A binder for this site on the HNH domain-containing protein has to suit a chemically mixed surface, where aromatic and aliphatic side chains lie among lysines, arginines and glutamates. It must cover the greasy parts without stranding the charges. Every structure here is a model, and every gain, loss or tie in binding is calculated rather than measured.

Target: MKMEAIKIETLEEYFIVRNRGIEPLFHYNELELDHDLRIELQNKMFSNYLFGEEDIQAANNRFFRFVWDHKSHYCEECLKPLGDQFAAIYCSHILSRGAYPDMAHDPRNINLLCPACHAEWENGIRSRMLIYPKNKKIIYKLKKEYGKF

Starting antibody Fv: VH: QVQLVQSGAEVKKPGSSVKVSCKASGGTFSNFAISWVRQAPGQGLEWMGGITRYLGTTNYAQKFQGRVTITADESTSTAYMELSSLRSEDTAVYYCAREYQFYDPFVPLDNGLIVIWGQGTTVTVSS VL: QSALTQPASVSASPGQSITISCTGTSSDIGRNDSVSWYQQHPGKAPKLLIFDVSYRKSGVSHRFSGSKSGNTASLTISGLQAEDEADYYCASLGRNDIYVFGTGTKVTVL

Computed backbone of the complex, before any changes:
């Protein structure tokens, strides 16, 4: 069956196409080409400049808003509702921005968590959390795709 | 903490139907999957089927196909299980249970894990 | 679709350790890490103990541990206590979104 090329202009479109297992951009050197496209989309969608300089805080807020707008508004750990009002505290990085700044704007690297569960992921016993097995798979995938192992 | 509260005990005659309700605490719109599991007296747990509210899909164990209907009402955050053509062997405690599933377009859903159980609803079928 | 096989009962004295087996197919257990364990006291709803073979839910005692070898998952309860007297069920979620529970094991504390 002949597959037509799909023009991907947003991260939402990118993940829809990728997660269906139909990735026309993967036919060459798939992982490297796929990674470059994803980084290009992240920069295009979230970079924010004021007077020619990057405003990292505005870029982070744009990214968190994007994640919030596309995921269920429930704590992924304790299952309680987070409500309708966006707040950056709900956006918990699986791999920290400090250790992995190149993954800071990858939407796979965010759990939506209530403040208590967010603190538990940062300071508690991760292996007892319901998100832990899923997050381990995400960590493996991110590190592989970003060349960290 | 999320809780599931089920409707009260029921006594039914053979051939009739029963509809058990399961309300999520807080009355909040639910983007999760609900399973129904029953347990006959002195017997083990038996999965009957489930519904994923944000996908609108239902899935039934083959044993109950054609007799069970699982629905949900988003406005009340309530799931329902209706079992028709009741027989004495349908006497059991019926549990609703929440699966760990969320809408996330960036990471494919993992297999559902039952994490929260309702208190159970006893249904007795006798003539 | 067949239930996962568990021993009908296991008994031991306080302080001892017990192991409950849960055997299925390769698709149920061997190549499937979506295996969980539930504790159920009489008249109560089941309670999640272990998820994804070996991870303890928050609030569950370290005396409970899970493992898997081949097509058999195992729940071990060390330092057995009177409150551990309950029914225990393994469960696995197949690829067709069909839950399969084990046959259940009654644990008696002597």
């Amino acid at each position: 069956m002949k597959m037509e090329a799909i023009k991907i202009e947003t991260l939402e479109e990118y993940f829809i196409v990728r997660n269906r297992g139909i990735e026309p951009l993967f036919h060459y050197n798939e992982l490297e080409l796929d990674h470059d496209l994803r980084i290009e989309l992240q920069n295009k969608m979230f970079s924010n400049y004021l007077f020619g300089e990057e405003d990292i805080q505005a870029a982070n807020n744009r990214f968190f808003r994007f994640v919030w707008d596309h995921k269920s508004h429930y704590c992924e750990e304790c299952l309680k509702p987070l409500g309708d009002q966006f707040a950056a505290i709900y956006c918990s990085h699986i791999l920290s921005r400090g250790a992995y700044p190149d993954m800071a704007h990858d939407p796979r690297n965010i759990n939506l968590l209530c403040p208590a569960c967010h603190a538990e992921w940062e300071n508690g016993i991760r292996s007892r959390m319901l998100i832990y097995p899923k997050n381990k798979k995400i960590i493996y995938k991110l590190k592989k795709e970003y060349g960290k192992f | 903490q999320v809780q599931l509260v089920q409707s009260g005990a029921e006594v039914k005659k053979p051939g009739s139907s029963v509809k058990v309700s399961c309300k999520a605490s807080g009355g909040t719109f639910s983007n999760f999957a609900i399973s129904w599991v029953r347990q006959a007296p002195g017997q083990g747990l038996e999965w009957m089927g489930g519904i994923t509210r944000y996908l609108g899909t239902t899935n039934y164990a083959q044993k109950f196909q054609g007799r069970v209907t699982i629905t949900a009402d988003e406005s009340t955050s309530t799931a329902y299980m209706e079992l028709s053509s009741l027989r004495s062997e349908d006497t059991a405690v019926y549990y609703c249970a929440r699966e760990y599933q969320f809408y996330d377009p960036f990471v494919p859903l993992d297999n559902g894990l039952i994490v929260i159980w309702g208190q159970g609803t006893t249904v007795t079928v006798s003539s | 679709q067949s239930a996962l096989t568990q021993p009908a009962s296991v008994s031991a004295s306080p302080g001892q350790s017990i192991t409950i087996s849960c055997t299925g197919t390769s698709s149920d257990i061997g190549r499937n890490d979506s295996v969980s364990w539930y504790q159920q006291h009489p008249g109560k709803a089941p309670k999640l103990l272990i998820f994804d073979v070996s991870y303890r839910k928050s609030g569950v005692s370290h005396r409970f541990s899970g493992s898997k070898s081949g097509n058999t998952a195992s729940l071990t309860i060390s330092g057995l206590q009177a409150e551990d007297e309950a029914d225990y069920y393994c469960a696995s979620l197949g690829r067709n979104d069909i839950y399969v529970f084990g046959t259940g094991t009654k644990v008696t504390v002597l």

Binder residues are marked HC (heavy chain) or LC (light chain), and unmarked residues are the target's. Numbering runs sequentially along each chain. Each mutant is built on and compared with the incumbent, the best design so far.

HC Y103L with HC P108M greatly reduces predicted binding. In the incumbent's CDR-H3, HC Y103 lies against H70 and hydrogen-bonds to S72 through its backbone, while HC P108 rests on N19. The mutant has no reliable placement; losing both rings may unsettle the loop.

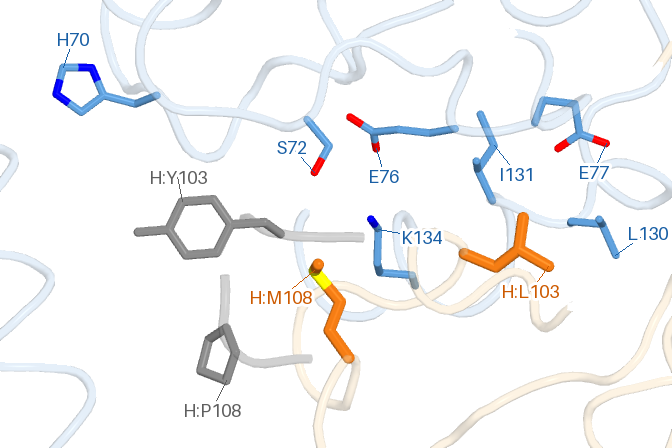
HC Y103L and HC P108M on the incumbent's pose near H70 and S72, with old side chains gray, new ones orange and target residues blue. In every panel, a dashed line is a polar contact in that particular model; a bond that most other predictions lack is treated as absent in the text.

With HC Y100K, HC P105A and LC Y55L, predicted binding is reduced. The lysine keeps the CDR-H3 tyrosine's contact with L79 but loses L130 and the hydrogen bond to the E76 backbone. The alanine still engages N19 and H70. In CDR-L2, leucine gives up Y132, P133 and a hydrogen bond to K136, so the missing tyrosines are plausible causes.

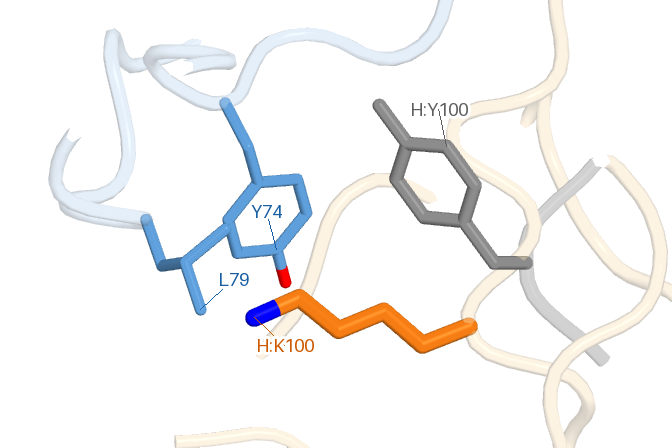
HC Y100K near Y74 and L79, with the old binder laid onto the new pose.

Pairing HC F102Y with HC V107D reduces predicted binding sharply. HC F102 normally covers Y74, E76 and L79, and HC V107 sits against R108 and I138. No dependable pose emerges, though a carboxylate beside the nonpolar I138 could be costly.

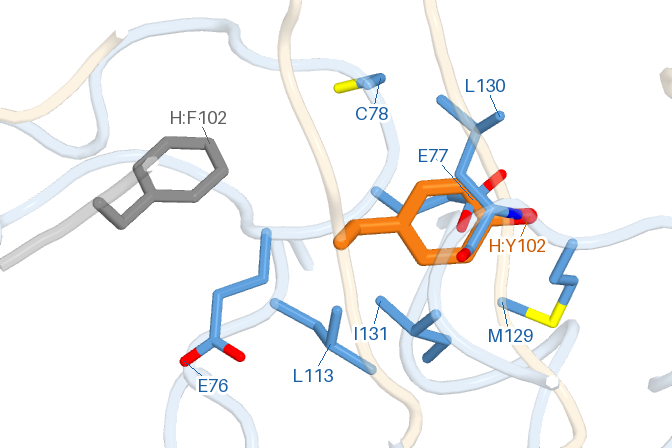
HC F102Y on the incumbent's pose, with E76, E77 and L130.

HC D104T, HC P105I and LC K57V together bring a large reduction in predicted binding, leaving the pose uncertain. Threonine cannot replace the salt bridge from HC D104 to K71. The other two positions hydrogen-bond through their backbones, to N19 and R128 respectively, so their swaps may act through loop shape.

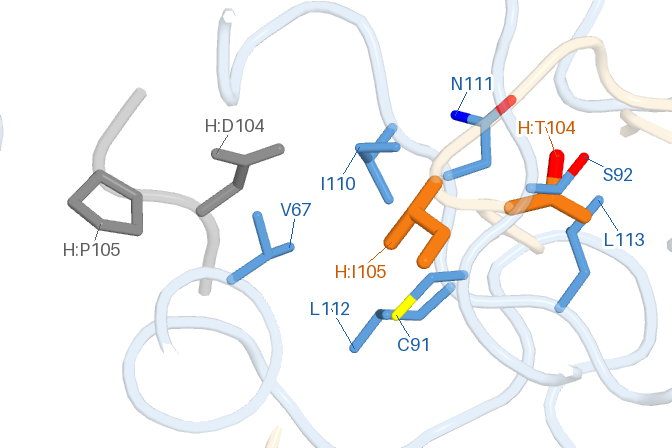
HC P105I and HC D104T on the incumbent's pose, with V67, C91 and S92.

For HC Y100H plus HC N111T, predicted binding is greatly improved. Histidine keeps the hydrogen bond to the E76 backbone and the packing on E76 and L130, while letting go of L79. HC 111 has no stable contact before or after, and LC R56 and LC S58 add contacts with R128. A compact polar ring may fit better, but these changes hardly explain so large a gain. This mutant becomes the incumbent.

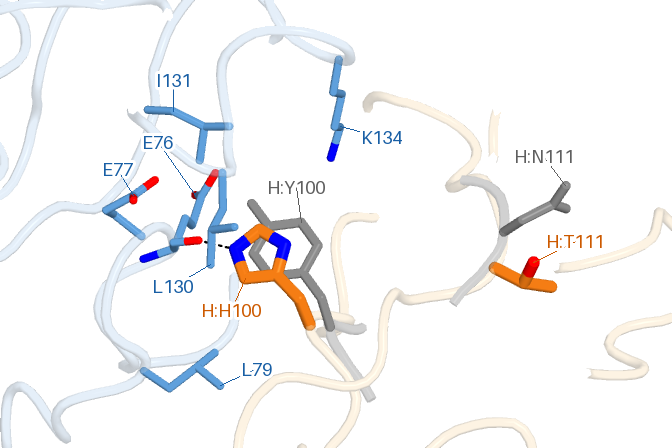
HC Y100H and HC N111T with E76, L79 and L130.

Combining HC G27Y, HC F32E and HC L113V reduces predicted binding. In CDR-H1, the new tyrosine reaches P81, but glutamate loses the phenylalanine's faint contact with Y74. HC 113 still only grazes L130. A backbone hydrogen bond between LC S58 and R128 also disappears, and no single cause stands out.

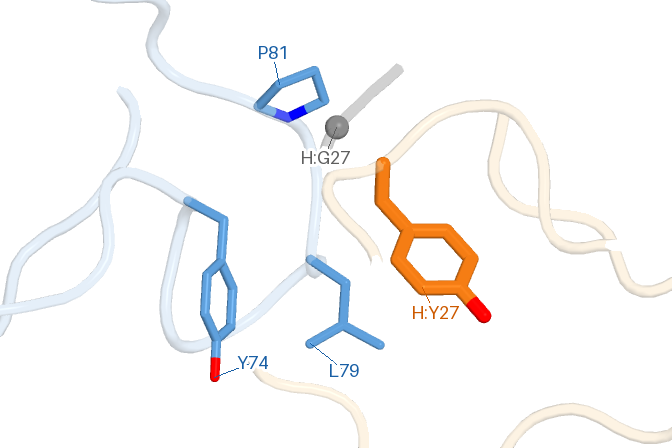
HC G27Y with Y74, L79 and P81.

HC F32Y, LC R56K and LC K57H leave predicted binding essentially unchanged. The tyrosine sits more fully against Y74. In CDR-L2, lysine still leans on R128, and histidine keeps the L130 contact and backbone hydrogen bond to R128, a bond that needs no particular side chain. The incumbent stays.

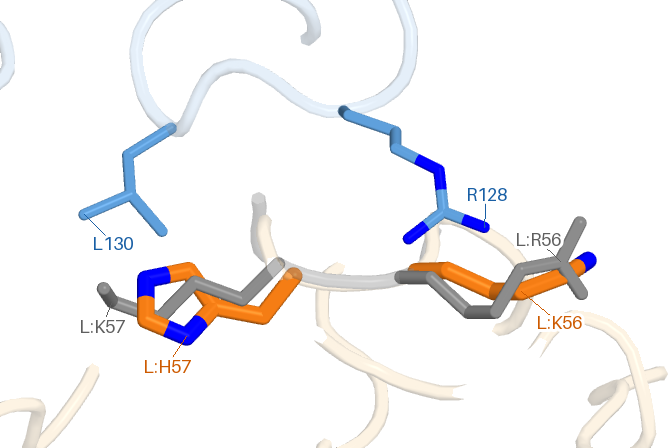
LC K57H and LC R56K beside R128 and L130.

Under HC G26A and HC F106L, predicted binding is reduced. HC F106 nestles among F15, F66, H70, K71, P107 and R108, whereas leucine no longer reaches F15, F66 or R108. It probably underfills an aromatic pocket. The alanine loses only a marginal touch on P81.

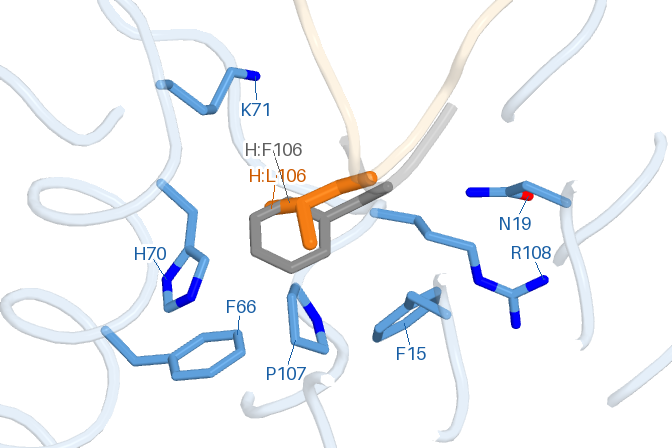
HC F106L among F15, F66, H70 and R108.

HC H100M with HC F106V produces a steep drop in predicted binding and no trustworthy pose. Methionine cannot supply the histidine's hydrogen bond to E76, and valine is shorter even than leucine. Either could be responsible.

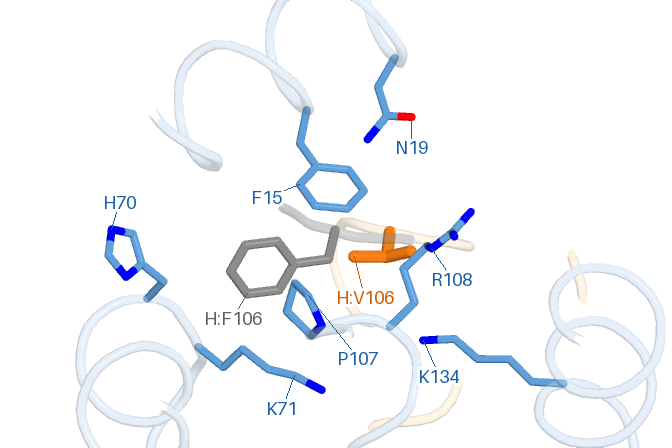
HC F106V on the incumbent's pose, near F15, H70 and P107.

Swapping in HC G27Q and HC D104A also reduces predicted binding heavily, with no settled pose. HC G27 has no lasting contact, but HC D104 now pairs with both K71 and K134. As with threonine earlier, removing the charge is the likelier problem, even though the aspartate sits near the like-charged E76.

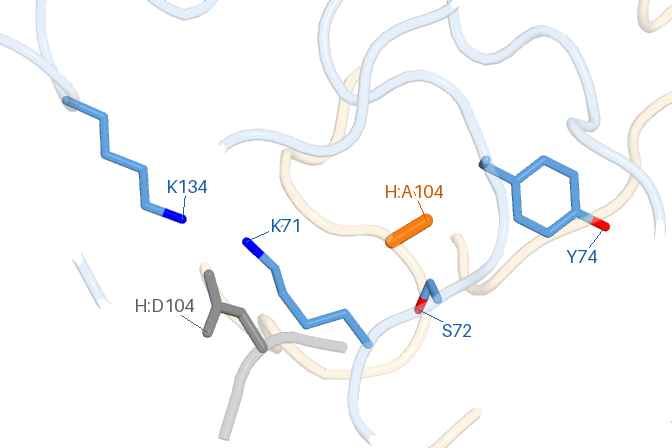
HC D104A on the incumbent's pose, with K71 and K134.

HC F102Q together with HC D110S improves predicted binding. Glutamine stays against L79 and trades packing on E76 for a hydrogen bond to the Y74 backbone, while serine gives up a salt bridge to K137. HC H100 shifts toward E77, hydrogen-bonding to its backbone, and HC Q101 meets K134. An amide may suit this loop's available backbone groups better than a phenyl ring. Both swaps carry forward.

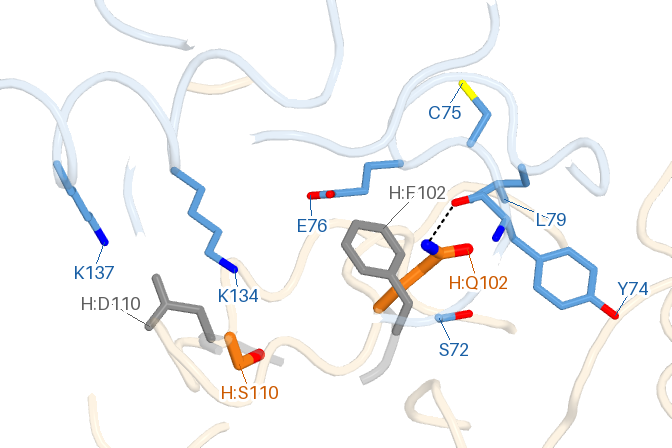
HC F102Q and HC D110S with Y74, L79 and K137.

With HC T52I, HC L113I and LC D52Y, predicted binding is improved. The CDR-L2 tyrosine keeps the aspartate's contact with P133 but forfeits its salt bridge to K136, and LC Y55 gains packing on P133. Aromatic rings often stack well on proline, which may offset the lost charge. HC I113 only brushes L130 and P133, and HC 52, in CDR-H2, stays clear of the target. All three swaps join the incumbent.

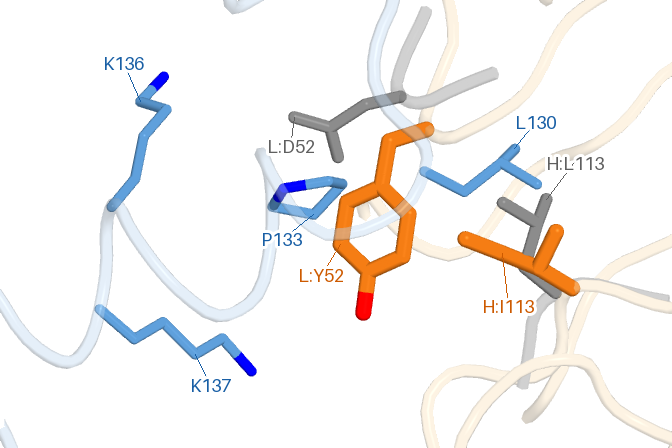
LC D52Y and HC L113I near L130, P133 and K136.

HC Q101T, HC F106E and HC V107Q reduce predicted binding by a wide margin, and the binder shifts. Glutamate abandons the phenylalanine's pocket for salt bridges with R18 and K141. Threonine loses K134, and glutamine merely skims K134 and K137 where valine packed on R108, K134 and I138. The new ion pairs apparently cannot repay the lost nonpolar packing.

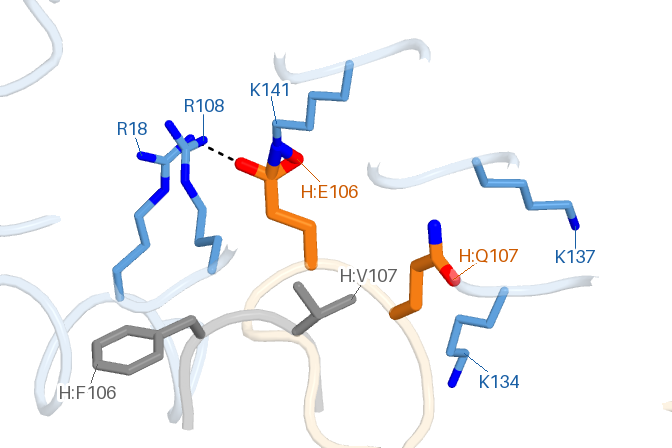
HC F106E and HC V107Q with R18, K134 and K141, the old binder laid onto the new pose.

Making HC Q102F, HC I113F and LC Y52D, two of them reversions, reduces predicted binding markedly. HC F102 spreads over Y74, E76 and L79 but cannot form the glutamine's hydrogen bond. HC F113 presses on L130, LC D52 still touches P133, and HC Q101 and HC V107 lose interactions with K134. This fits the earlier gains, although the added bulk at HC 113 could also be at fault.

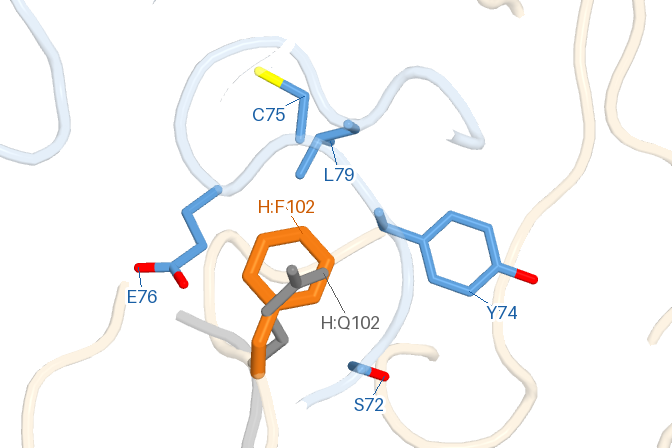
HC Q102F beside Y74, E76 and L79.

For HC G27Y with HC P105L, predicted binding falls a long way and the placement is unreliable. The glycine only grazes Y74, while the proline rests on H70 and its backbone bonds to N19. Proline's rigidity may hold the CDR-H3 tip in shape, though the glycine could matter too.

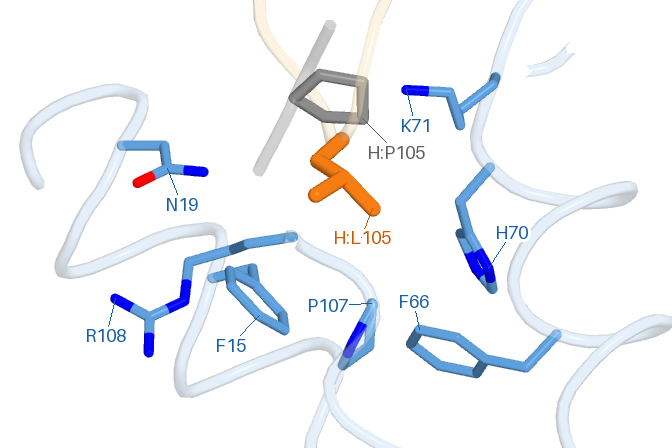
HC P105L near N19, H70 and K71.

HC P105V plus LC F51P reduces predicted binding and moves the pose. Valine keeps the N19 hydrogen bond but loses H70. At the framework position LC 51, proline retains L130 but not M129 or P133, and LC Y55 loses Y132, P133 and K136. Fresh CDR-H1 contacts seem unable to make up for this.

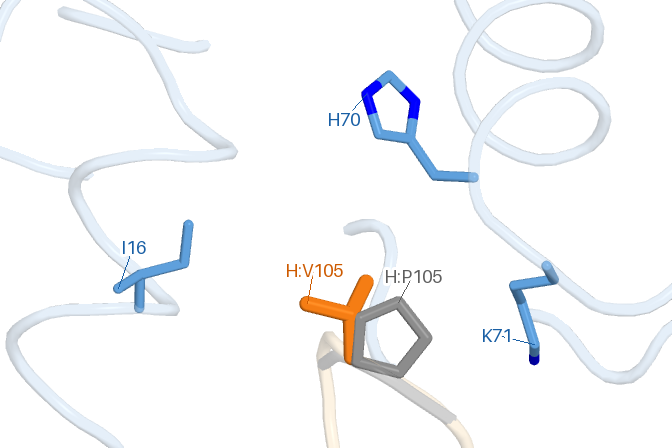
HC P105V with I16, H70 and K71.

The best design overall carries HC T52I, Y100H, F102Q, D110S, N111T and L113I, plus LC D52Y. Its modelled interface is confident, and its predicted binding is greatly improved over the start.

Final design: VH: QVQLVQSGAEVKKPGSSVKVSCKASGGTFSNFAISWVRQAPGQGLEWMGGIIRYLGTTNYAQKFQGRVTITADESTSTAYMELSSLRSEDTAVYYCAREHQQYDPFVPLSTGIIVIWGQGTTVTVSS VL: QSALTQPASVSASPGQSITISCTGTSSDIGRNDSVSWYQQHPGKAPKLLIFYVSYRKSGVSHRFSGSKSGNTASLTISGLQAEDEADYYCASLGRNDIYVFGTGTKVTVL

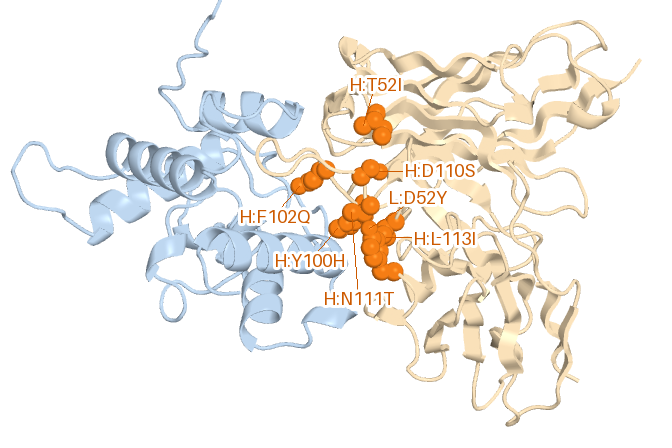
The final complex, target pale blue and binder pale orange, with side chains that differ from the start as orange spheres.

Because swaps always come in groups, the preferences at each position are inferences. The predictions favor a CDR-H3 that puts phenylalanine at HC 106 into the pocket around F15, F66 and H70, with proline at HC 105 and a small hydrophobic side chain at HC 107 against I138. They favor an acid at HC 104 between K71 and K134, and polar side chains, histidine at HC 100 and glutamine at HC 102, that hydrogen-bond to the backbone of Y74, E76 and E77. Aromatic rings at LC 51, 52 and 55 suit the surface around P133.

Designs are predicted to fare worse when they shrink or charge HC 106, neutralize HC 104, make HC 107 polar, replace the CDR-H3 prolines or strip those LC rings. The salt bridges to K136 and K137 appear expendable, and new ones look like a poor trade for a filled pocket.